# Designing a minibinder for acyl-CoA transferase

Our target is an acyl-CoA transferase.

Target sequence: MPFQSTAERLLASLHSLLSGAVPPGAKVLRNSILPEKVPAAGVVILRDGDPGPPEVWLSPPGYYFEHRAEIEVVVDGTPAARDAAFDALRLAIGTALAADRTLGGLCDYIAPEAPEPVLLAIDGNEGLKAAVFPVILAYATTDPLL

Starting binder sequence: LLEILQKQVEELRKEIERLRRRAARRERRERRERGPRGRRRGRGRRPSPPSRRERRRLRRLERKLSFLEQILKHLEHRQ

Here is the predicted structure of the unmutated complex.
């Protein structure tokens, strides 16, 4: 196995956790464009996001990050079906993150933030419902690139 | 629905551009006003400079715009 940076280990682990958490039929992707077909159970796309500027410590040396990753959720269907699918994804993701606040000890903590709706009102019989669930990954490294 | 989303995307683009210009002006002002000594660094968290906080907020808005544009493109392909 090649060595991975702290950020990559965390994001790969989060991707794996999401993949195991979502209902059957939902698709979990990382840094991908939105697929042409959105399954009835929905699509979850993990964005690596922005590590932000680290807080730098000098005794001992260290770099503390509050890395903002984003979980994009898209569902498709009739109003009732997409509301139900969206809520199922929200609950599955929320439950999985509540059960493992450190990604098995890879980070200090994961802090989900309030969902950011993207399309609050899609009128008609069919359409998309979408939101972003921001997630803060808190971790420290000995080097900004490691 | 598509026309409403198109309008929302365009308004967000305009707001992001306005904020980009504002952030650039603030950064120039802060460089002129910053002394040769930086802030003390420590274990505790410090408030970011206003230009850094503004830039992080701008990145979040740009991510939102990108996501909306992907959704818009998806809906346009369904037409």
């Amino acid at each position: 196995m090649p060595f991975q940076s702290t950020a990559e280990r965390l994001l790969a682990s989060l991707h794996s956790l999401l993949s195991g958490a979502v209902p059957p039929g939902a698709k979990v992707l990382r840094n991908s464009i939105l697929p042409e077909k959105v399954p009835a159970a929905g699509v979850v796309i993990l964005r690596d996001g922005d590590p932000g500027p680290p807080e730098v410590w000098l005794s001992p040396p260290g770099y503390y990050f509050e890395h903002r990753a984003e979980i994009e959720v898209v569902v498709d269907g009739t109003p009732a079906a997409r509301d139900a699918a969206f809520d199922a994804l929200r609950l599955a993701i929320g439950t999985a993150l509540a059960a493992d606040r450190t990604l098995g000890g890879l980070c200090d903590y994961i802090a989900p933030e309030a969902p950011e709706p993207v399309l609050l009102a899609i009128d008609g019989n069919e359409g998309l419902k979408a939101a972003v669930f921001p997630v803060i990954l808190a971790y420290a490294t000995t080097d900004p690139l490691l | 629905l598509l026309e409403i989303l198109q309008k929302q995307v365009e308004e967000l683009r305009k707001e992001i551009e306005r904020l980009r210009r504002r952030a650039a002006r603030r950064e120039r002002r802060e460089r002129r006003e910053r002394g040769p000594r930086g802030r003390r660094r420590g274990r505790g968290r410090r408030p970011s400079p206003p230009s850094r906080r503004e830039r992080r907020r701008l990145r979040r808005l740009e991510r939102k715009l990108s996501f909306l544009e992907q959704i818009l493109k998806h809906l346009e392909h369904r037409q």

Every structure and binding effect we discuss is computed rather than measured, and the predictions may be mistaken.

## 1. Positions 64, 68 and 71

Relative to the starting binder, the replacements K64R, L68M and I71Y, all in its second helix, seem to disfavor complex formation. Neither version settles into a reliable position on the target, so contacts cannot tell us why. We keep the starting binder as our template, meaning the best design so far.

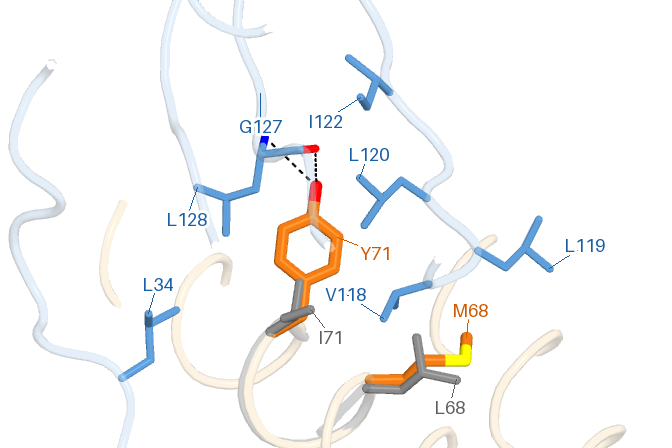
Binder replacements I71Y and L68M near target V118, L120 and L128, with old side chains gray, new ones orange and target residues blue. Only one of the repeated predictions is pictured each time, with dashes for its possible hydrogen bonds; a bond that most other predictions lack is treated as absent in the text.

## 2. Positions 4, 56 and 74

If the binder undergoes I4Q, R56M and H74Y, its complex is predicted to form far more readily. We now have a well-defined interface. In the first helix, Q4 rests against target A121, and in the second, M56 meets target P53. Y74 lies against target L34, E36, K37, V38 and L128, and hydrogen-bonds to target D76. A broad ring tipped with a hydroxyl suits this partly greasy, partly polar site, although we cannot divide the credit among the three changes. This candidate becomes the template.

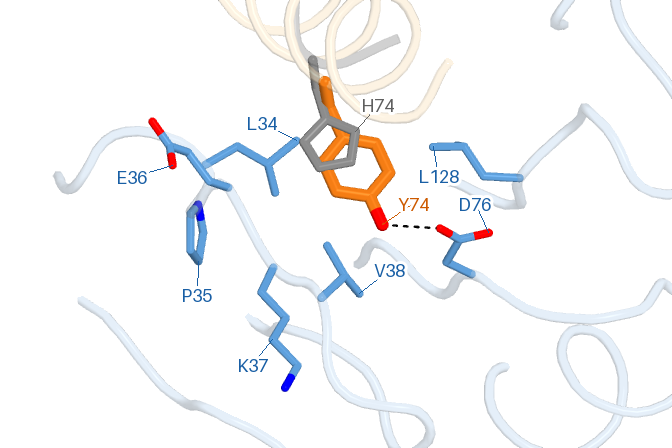
Binder H74Y with target L34, E36, K37, V38, D76 and L128.

## 3. Positions 48, 56, 60 and 71

According to the structural model, S48N, M56V, R60Q and I71F sharply decrease binding, leaving no dependable placement. In the template, loop residue S48 has no lasting contact, but M56 touches target P53, R60 forms a salt bridge with target E116, and I71 leans on target L128. Lost reach, lost charge or an oversized ring could each be responsible. We keep the template.

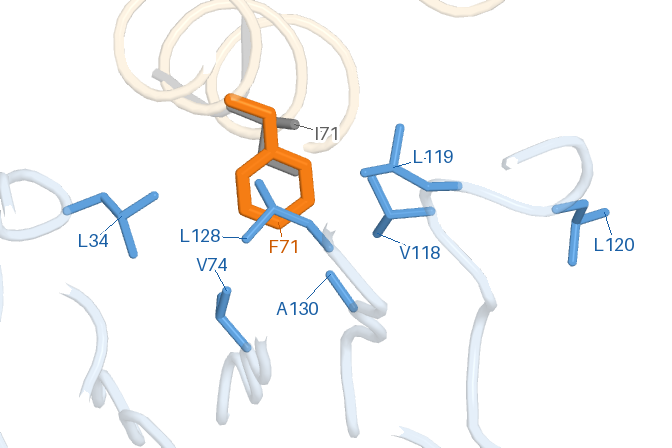
Binder I71F with target V74, V118, L128 and A130.

## 4. Positions 59, 74, 78 and 79

With R59H, Y74M, R78H and Q79K, the binder appears to bind far less tightly in the model, and its position becomes uncertain. Think about what we give up: R59 pairs with target D50, while Y74 and R78 both engage target D76. Methionine has no hydroxyl, and histidine is short and mostly uncharged, so several polar links probably go at once. The template stands.

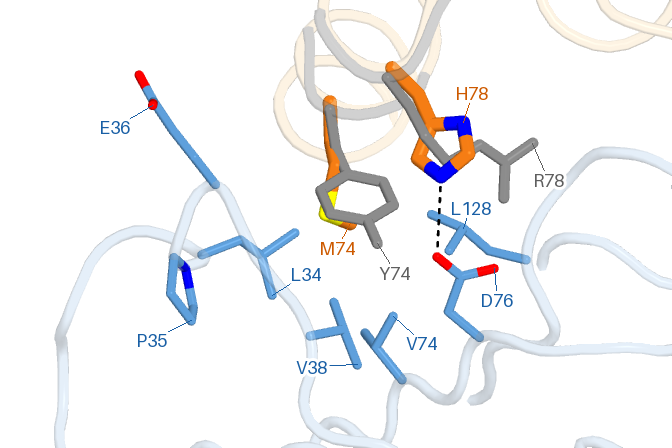
Binder Y74M and R78H with target L34, E36, D76 and L128.

## 5. Positions 70, 71, 78 and 79

The interaction made by the Q70S, I71L, R78N and Q79S variant is predicted to keep about the template's strength. L71 extends its contacts from target L128 to V74, V118 and A130, and binder L68 reaches target V118. But S70 only grazes target L34, where glutamine bonded to the backbone and rested on target I33. N78 trades the D76 salt bridge for a hydrogen bond to the target's E36 backbone. Gains and losses may cancel, and we carry nothing forward.

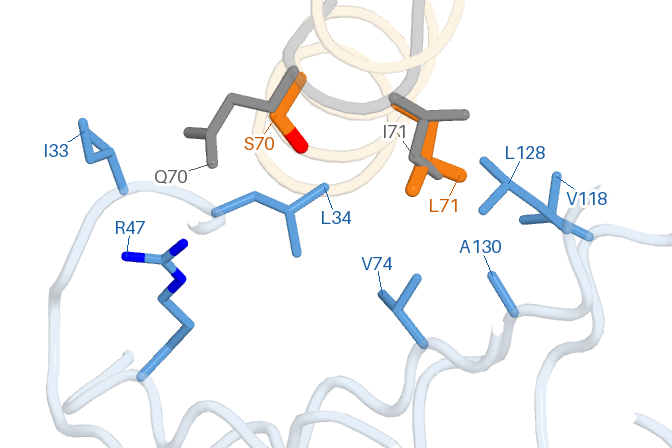
Binder I71L and Q70S with target I33, L34, V74, V118, L128 and A130.

## 6. Positions 8, 74, 78 and 79

Relative to the template, Q8P, Y74M, R78L and Q79R seem to strongly disfavor complex formation. No convincing arrangement emerges. Proline cannot supply Q8's hydrogen bond to the target's L119 backbone, and it may kink the first helix. Both binder side chains that engage target D76 also turn nonpolar. Any of these could contribute, and the template stays.

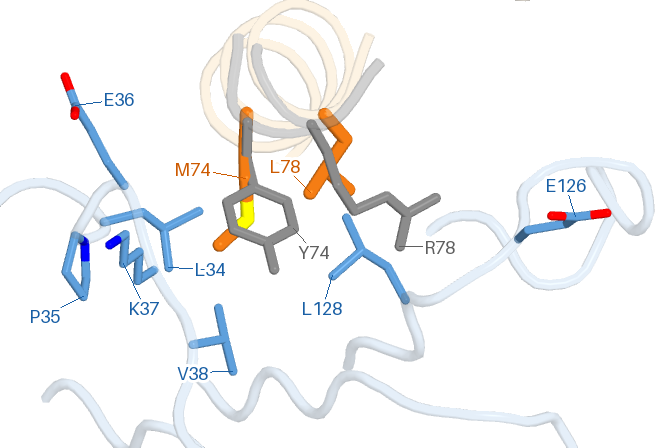
Binder Y74M and R78L with target L34, E36, E126 and L128.

## 7. Positions 2, 45, 70 and 78

If the binder undergoes L2I, R45K, Q70S and R78N, we expect its complex to form less readily. S70 and N78 behave as in candidate 5, and binder L68 again reaches target V118, but this time there is no L71. The binder's N-terminus also lets go: position 2 leaves target I122, and L1 leaves target E126. Those differences may explain the decline. We keep the template.

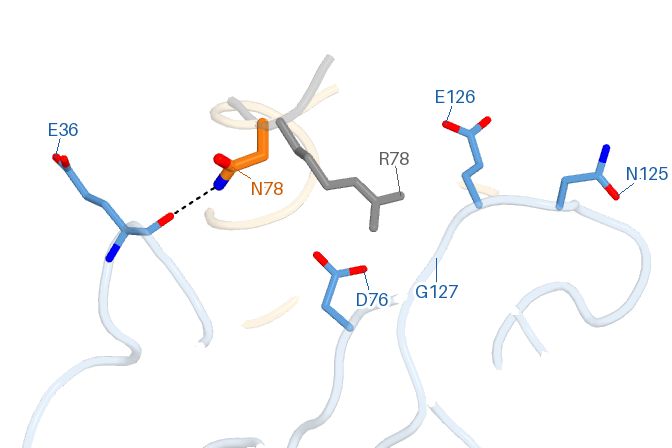
Binder R78N with target E36, D76, E126 and G127.

## 8. Positions 2, 67, 74 and 75

According to the structural model, L2F, F67Y, Y74L and L75F greatly decrease binding, and the binder has no clear resting place. In the template, F67 lies on target strand residues E72, V74, V118, A130 and V132, a largely nonpolar patch where a hydroxyl may be awkward to bury. We also lose the Y74 ring and put bulkier groups where L2 and L75 meet target I122 and L128. The cause stays open, and the template is retained.

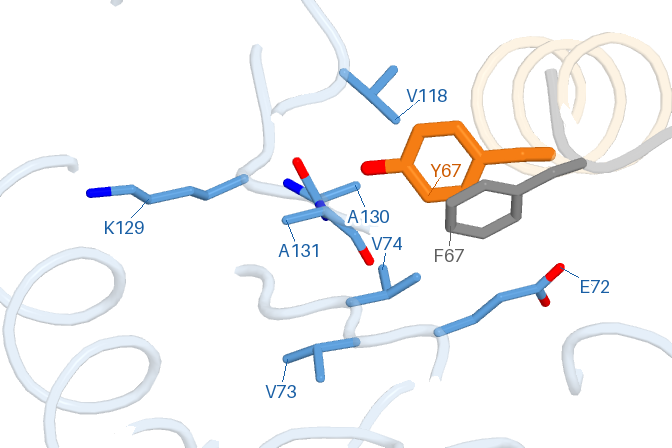
Binder F67Y, with the variant laid onto the earlier design's pose, beside target E72, V74, V118 and A130.

## 9. Positions 1, 63 and 67

With L1V, R63I and F67N, the binder appears to bind much less tightly, with no trustworthy predicted placement. Isoleucine cannot keep R63's salt bridge to target E70, and valine shortens the side chain touching target I122 and E126. Small, polar asparagine also seems a poor cover for the greasy patch under binder F67. The template is unchanged.

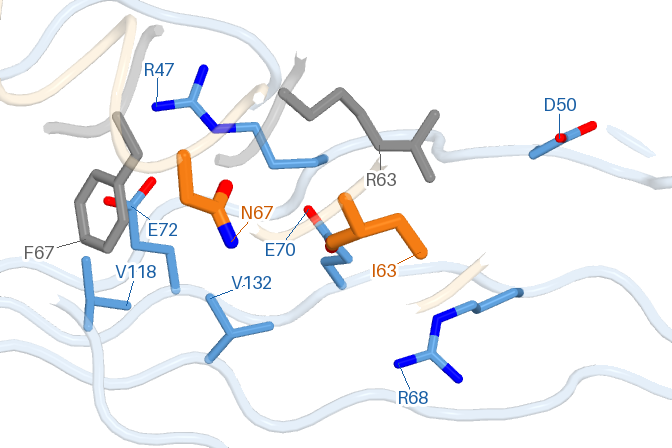
Binder F67N and R63I with target R68, E70, E72, V118 and V132.

## 10. Positions 49 and 64

The P49K and K64F variant keeps roughly the template's predicted interaction strength. Loop position 49 stays off the target. F64 reaches target V118 and V132, where lysine had no stable contact, and binder L68 and I71 also meet V118. The chemistry looks suitable, so the contacts do not explain the flat result. We stay with the template.

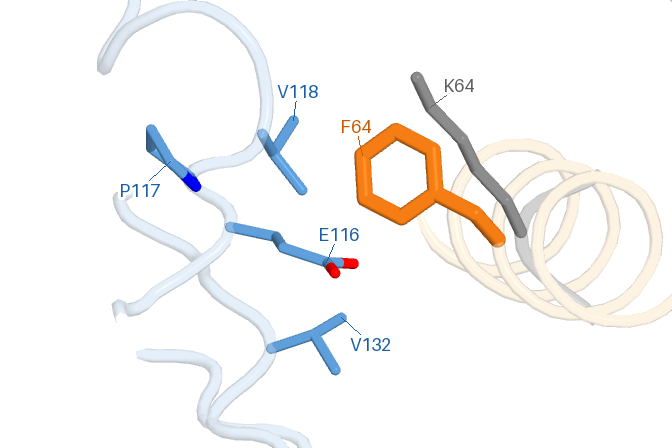
Binder K64F with target E116, P117, V118 and V132.

## 11. Positions 5, 52, 75 and 78

Relative to the template, L5S, R52Y, L75N and R78L seem to disfavor complex formation heavily, and the docking becomes unreliable. Binder L5 and L75 normally cover target L120 and L128, and small polar groups would shield those leucines poorly. We also alter R52's contact with target P53 and remove R78's charge, so no single cause stands out. We discard this candidate.

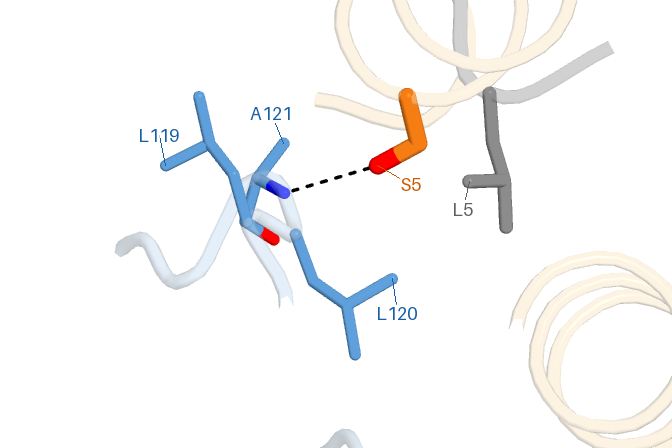
Binder L5S with target L119, L120 and A121.

## 12. Positions 2, 8, 63 and 70

If the binder undergoes L2A, Q8E, R63H and Q70H, its complex is expected to form less readily. A2 loses target I122, and E8, lacking glutamine's amide donor, loses the target's L119 backbone. H63 holds target E70 by a hydrogen bond instead of a salt bridge, while H70 exchanges the target's L34 backbone for R47. Binder R78 also releases target G127. The new bonds apparently fail to cover the losses, so the template remains.

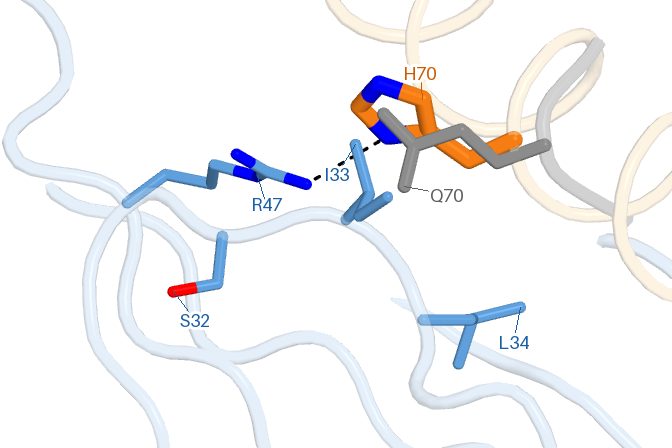
Binder Q70H with target S32, I33, L34 and R47.

## 13. Positions 31, 45 and 64

According to the structural model, R31A, R45K and K64F leave binding essentially unaffected. Position 31 stays clear of the target, and K45, in the binder's loop, now touches target E55. F64 again covers target V118 and V132, with binder L68 joining at V118. Once more, added contact brings no evident gain, and we keep the template.

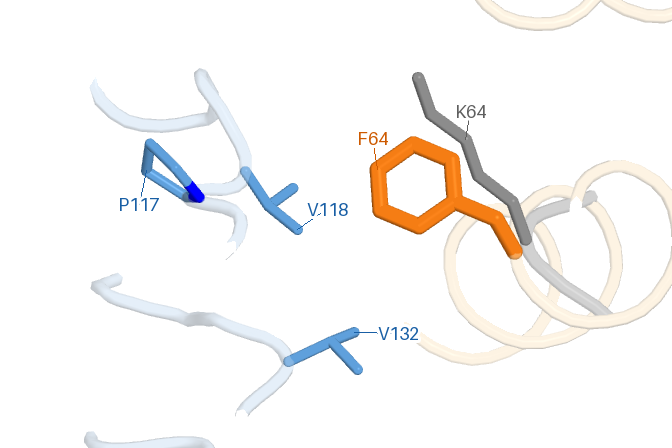
Binder K64F with target P117, V118 and V132.

## 14. Positions 14, 52, 71 and 78

With K14R, R52D, I71L and R78N, the binder appears to bind more tightly in the model. R14 makes no lasting contact, and D52 gives up arginine's contact with target P53. L71 adds target V74 and A130 to L128, binder L68 meets target V118, and N78 bonds to the target's E36 backbone in place of D76. Leucine's shape may suit this nonpolar patch. Candidate 5 shared L71 and N78 without gaining, so keeping Q70, or the other replacements, may matter too. This becomes our template.

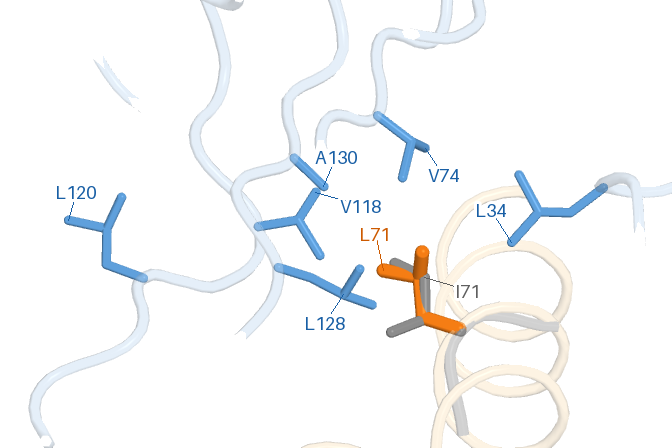
Binder I71L with target V74, V118, L128 and A130.

## 15. Positions 60, 63, 74 and 78

The interaction made by the R60H, R63M, Y74L and N78S variant is predicted to lose strength. H60 hydrogen-bonds to target R68 and E116, and two positive charges near R68 disappear. However, M63 only packs against target R47, G49 and E70, with no salt bridge. L74 keeps target L34, E36 and L128 but loses K37, V38 and D76, and S78 loses its hold on the target. These losses probably dominate, and the template stands.

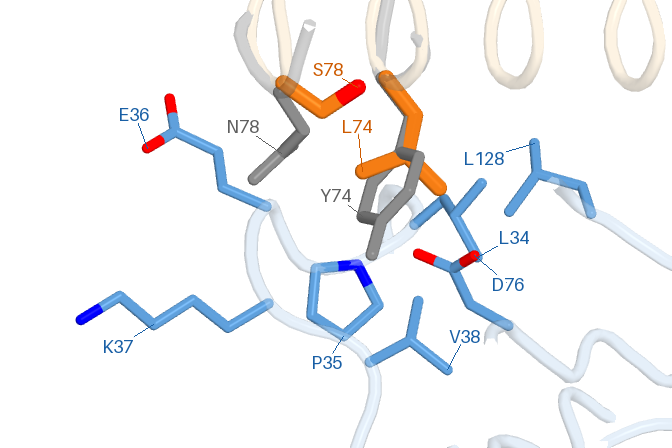
Binder Y74L and N78S with target L34, E36, K37, V38, D76 and L128.

## 16. Positions 59, 67 and 70

Relative to the template, R59N, F67W and Q70T seem to disfavor complex formation by a wide margin, leaving no credible docking. N59 cannot form a salt bridge with target D50, and threonine is probably too short to reach the target's L34 backbone. Tryptophan may also be too large for the site F67 fills. We keep the template.

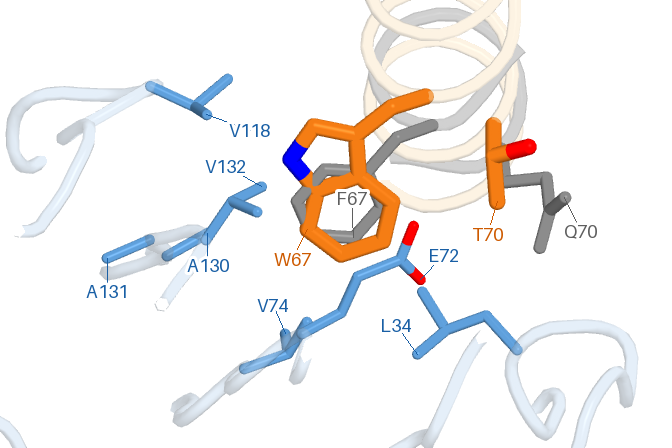
Binder F67W and Q70T with target L34, E72, V74, V118, A130 and V132.

## 17. Positions 4, 68 and 71

If the binder undergoes Q4K, L68M and L71K, its complex is predicted to form far less readily. The binder docks differently, with M68 and K71 against target P60, and position 4 loses its faint contact with target L120 and I122. In the template, L68 covers target V118 and L71 covers target V74, L128 and A130. Burying a charged lysine there is a plausible problem. The template stays.

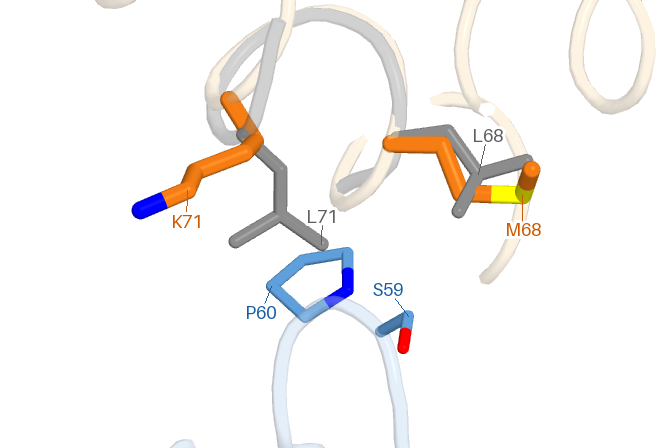
Binder L71K and L68M with target S59 and P60, the old binder laid onto the new pose.

## 18. Positions 1 and 64

According to the structural model, L1M and K64F increase binding. Position 1 moves from target L119 and A121 to L120, G127 and L128, and binder Q4 gains hydrogen bonds to the target backbone at L119 and A121. F64 covers target V118 and V132. Since K64F brought no clear gain in two earlier candidates, flexible methionine may be helping to seat the first helix, though the template also differs. We adopt both replacements.

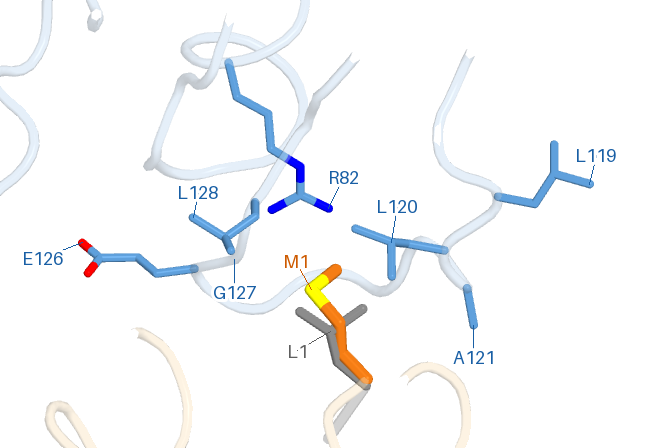
Binder L1M with target L119, L120, A121, G127 and L128.

## What the predictions favor

Candidate 18 is our best design overall, with a confidently modelled interface and predicted binding far stronger than at the start. It carries L1M, I4Q, K14R, R52D, R56M, K64F, I71L, H74Y and R78N.

Final binder sequence: MLEQLQKQVEELRREIERLRRRAARRERRERRERGPRGRRRGRGRRPSPPSDRERMRLRRLERFLSFLEQLLKYLEHNQ

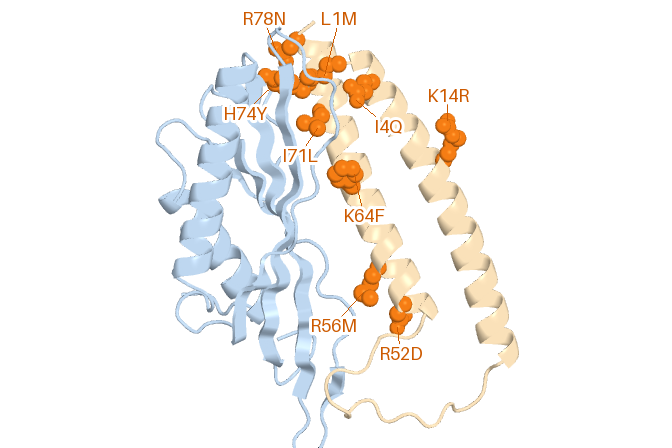
The whole final complex, with the target pale blue, the binder pale orange and side chains that differ from the start as orange spheres.

So what does this target want? The predictions favor a nonpolar face on the binder's second helix, with F67 and L71 flanked by F64, L68 and L75, covering target V74, V118, L128, A130 and V132. Beside it, they favor a tyrosine at 74 that spans the target's L34 to V38 loop and bonds to D76.

Around that core, they favor arginines at binder positions 59 and 63 for target D50 and E70, and amides at 4, 8, 70 and 78 for exposed target backbone. Binder M1 and L5 cover target L120, and M56 covers target P53.

The predictions discourage charged or small polar groups on the nonpolar face, proline at binder position 8, and replacing F67 or Y74. Because the replacements always come in groups, we should read these as tendencies for each position.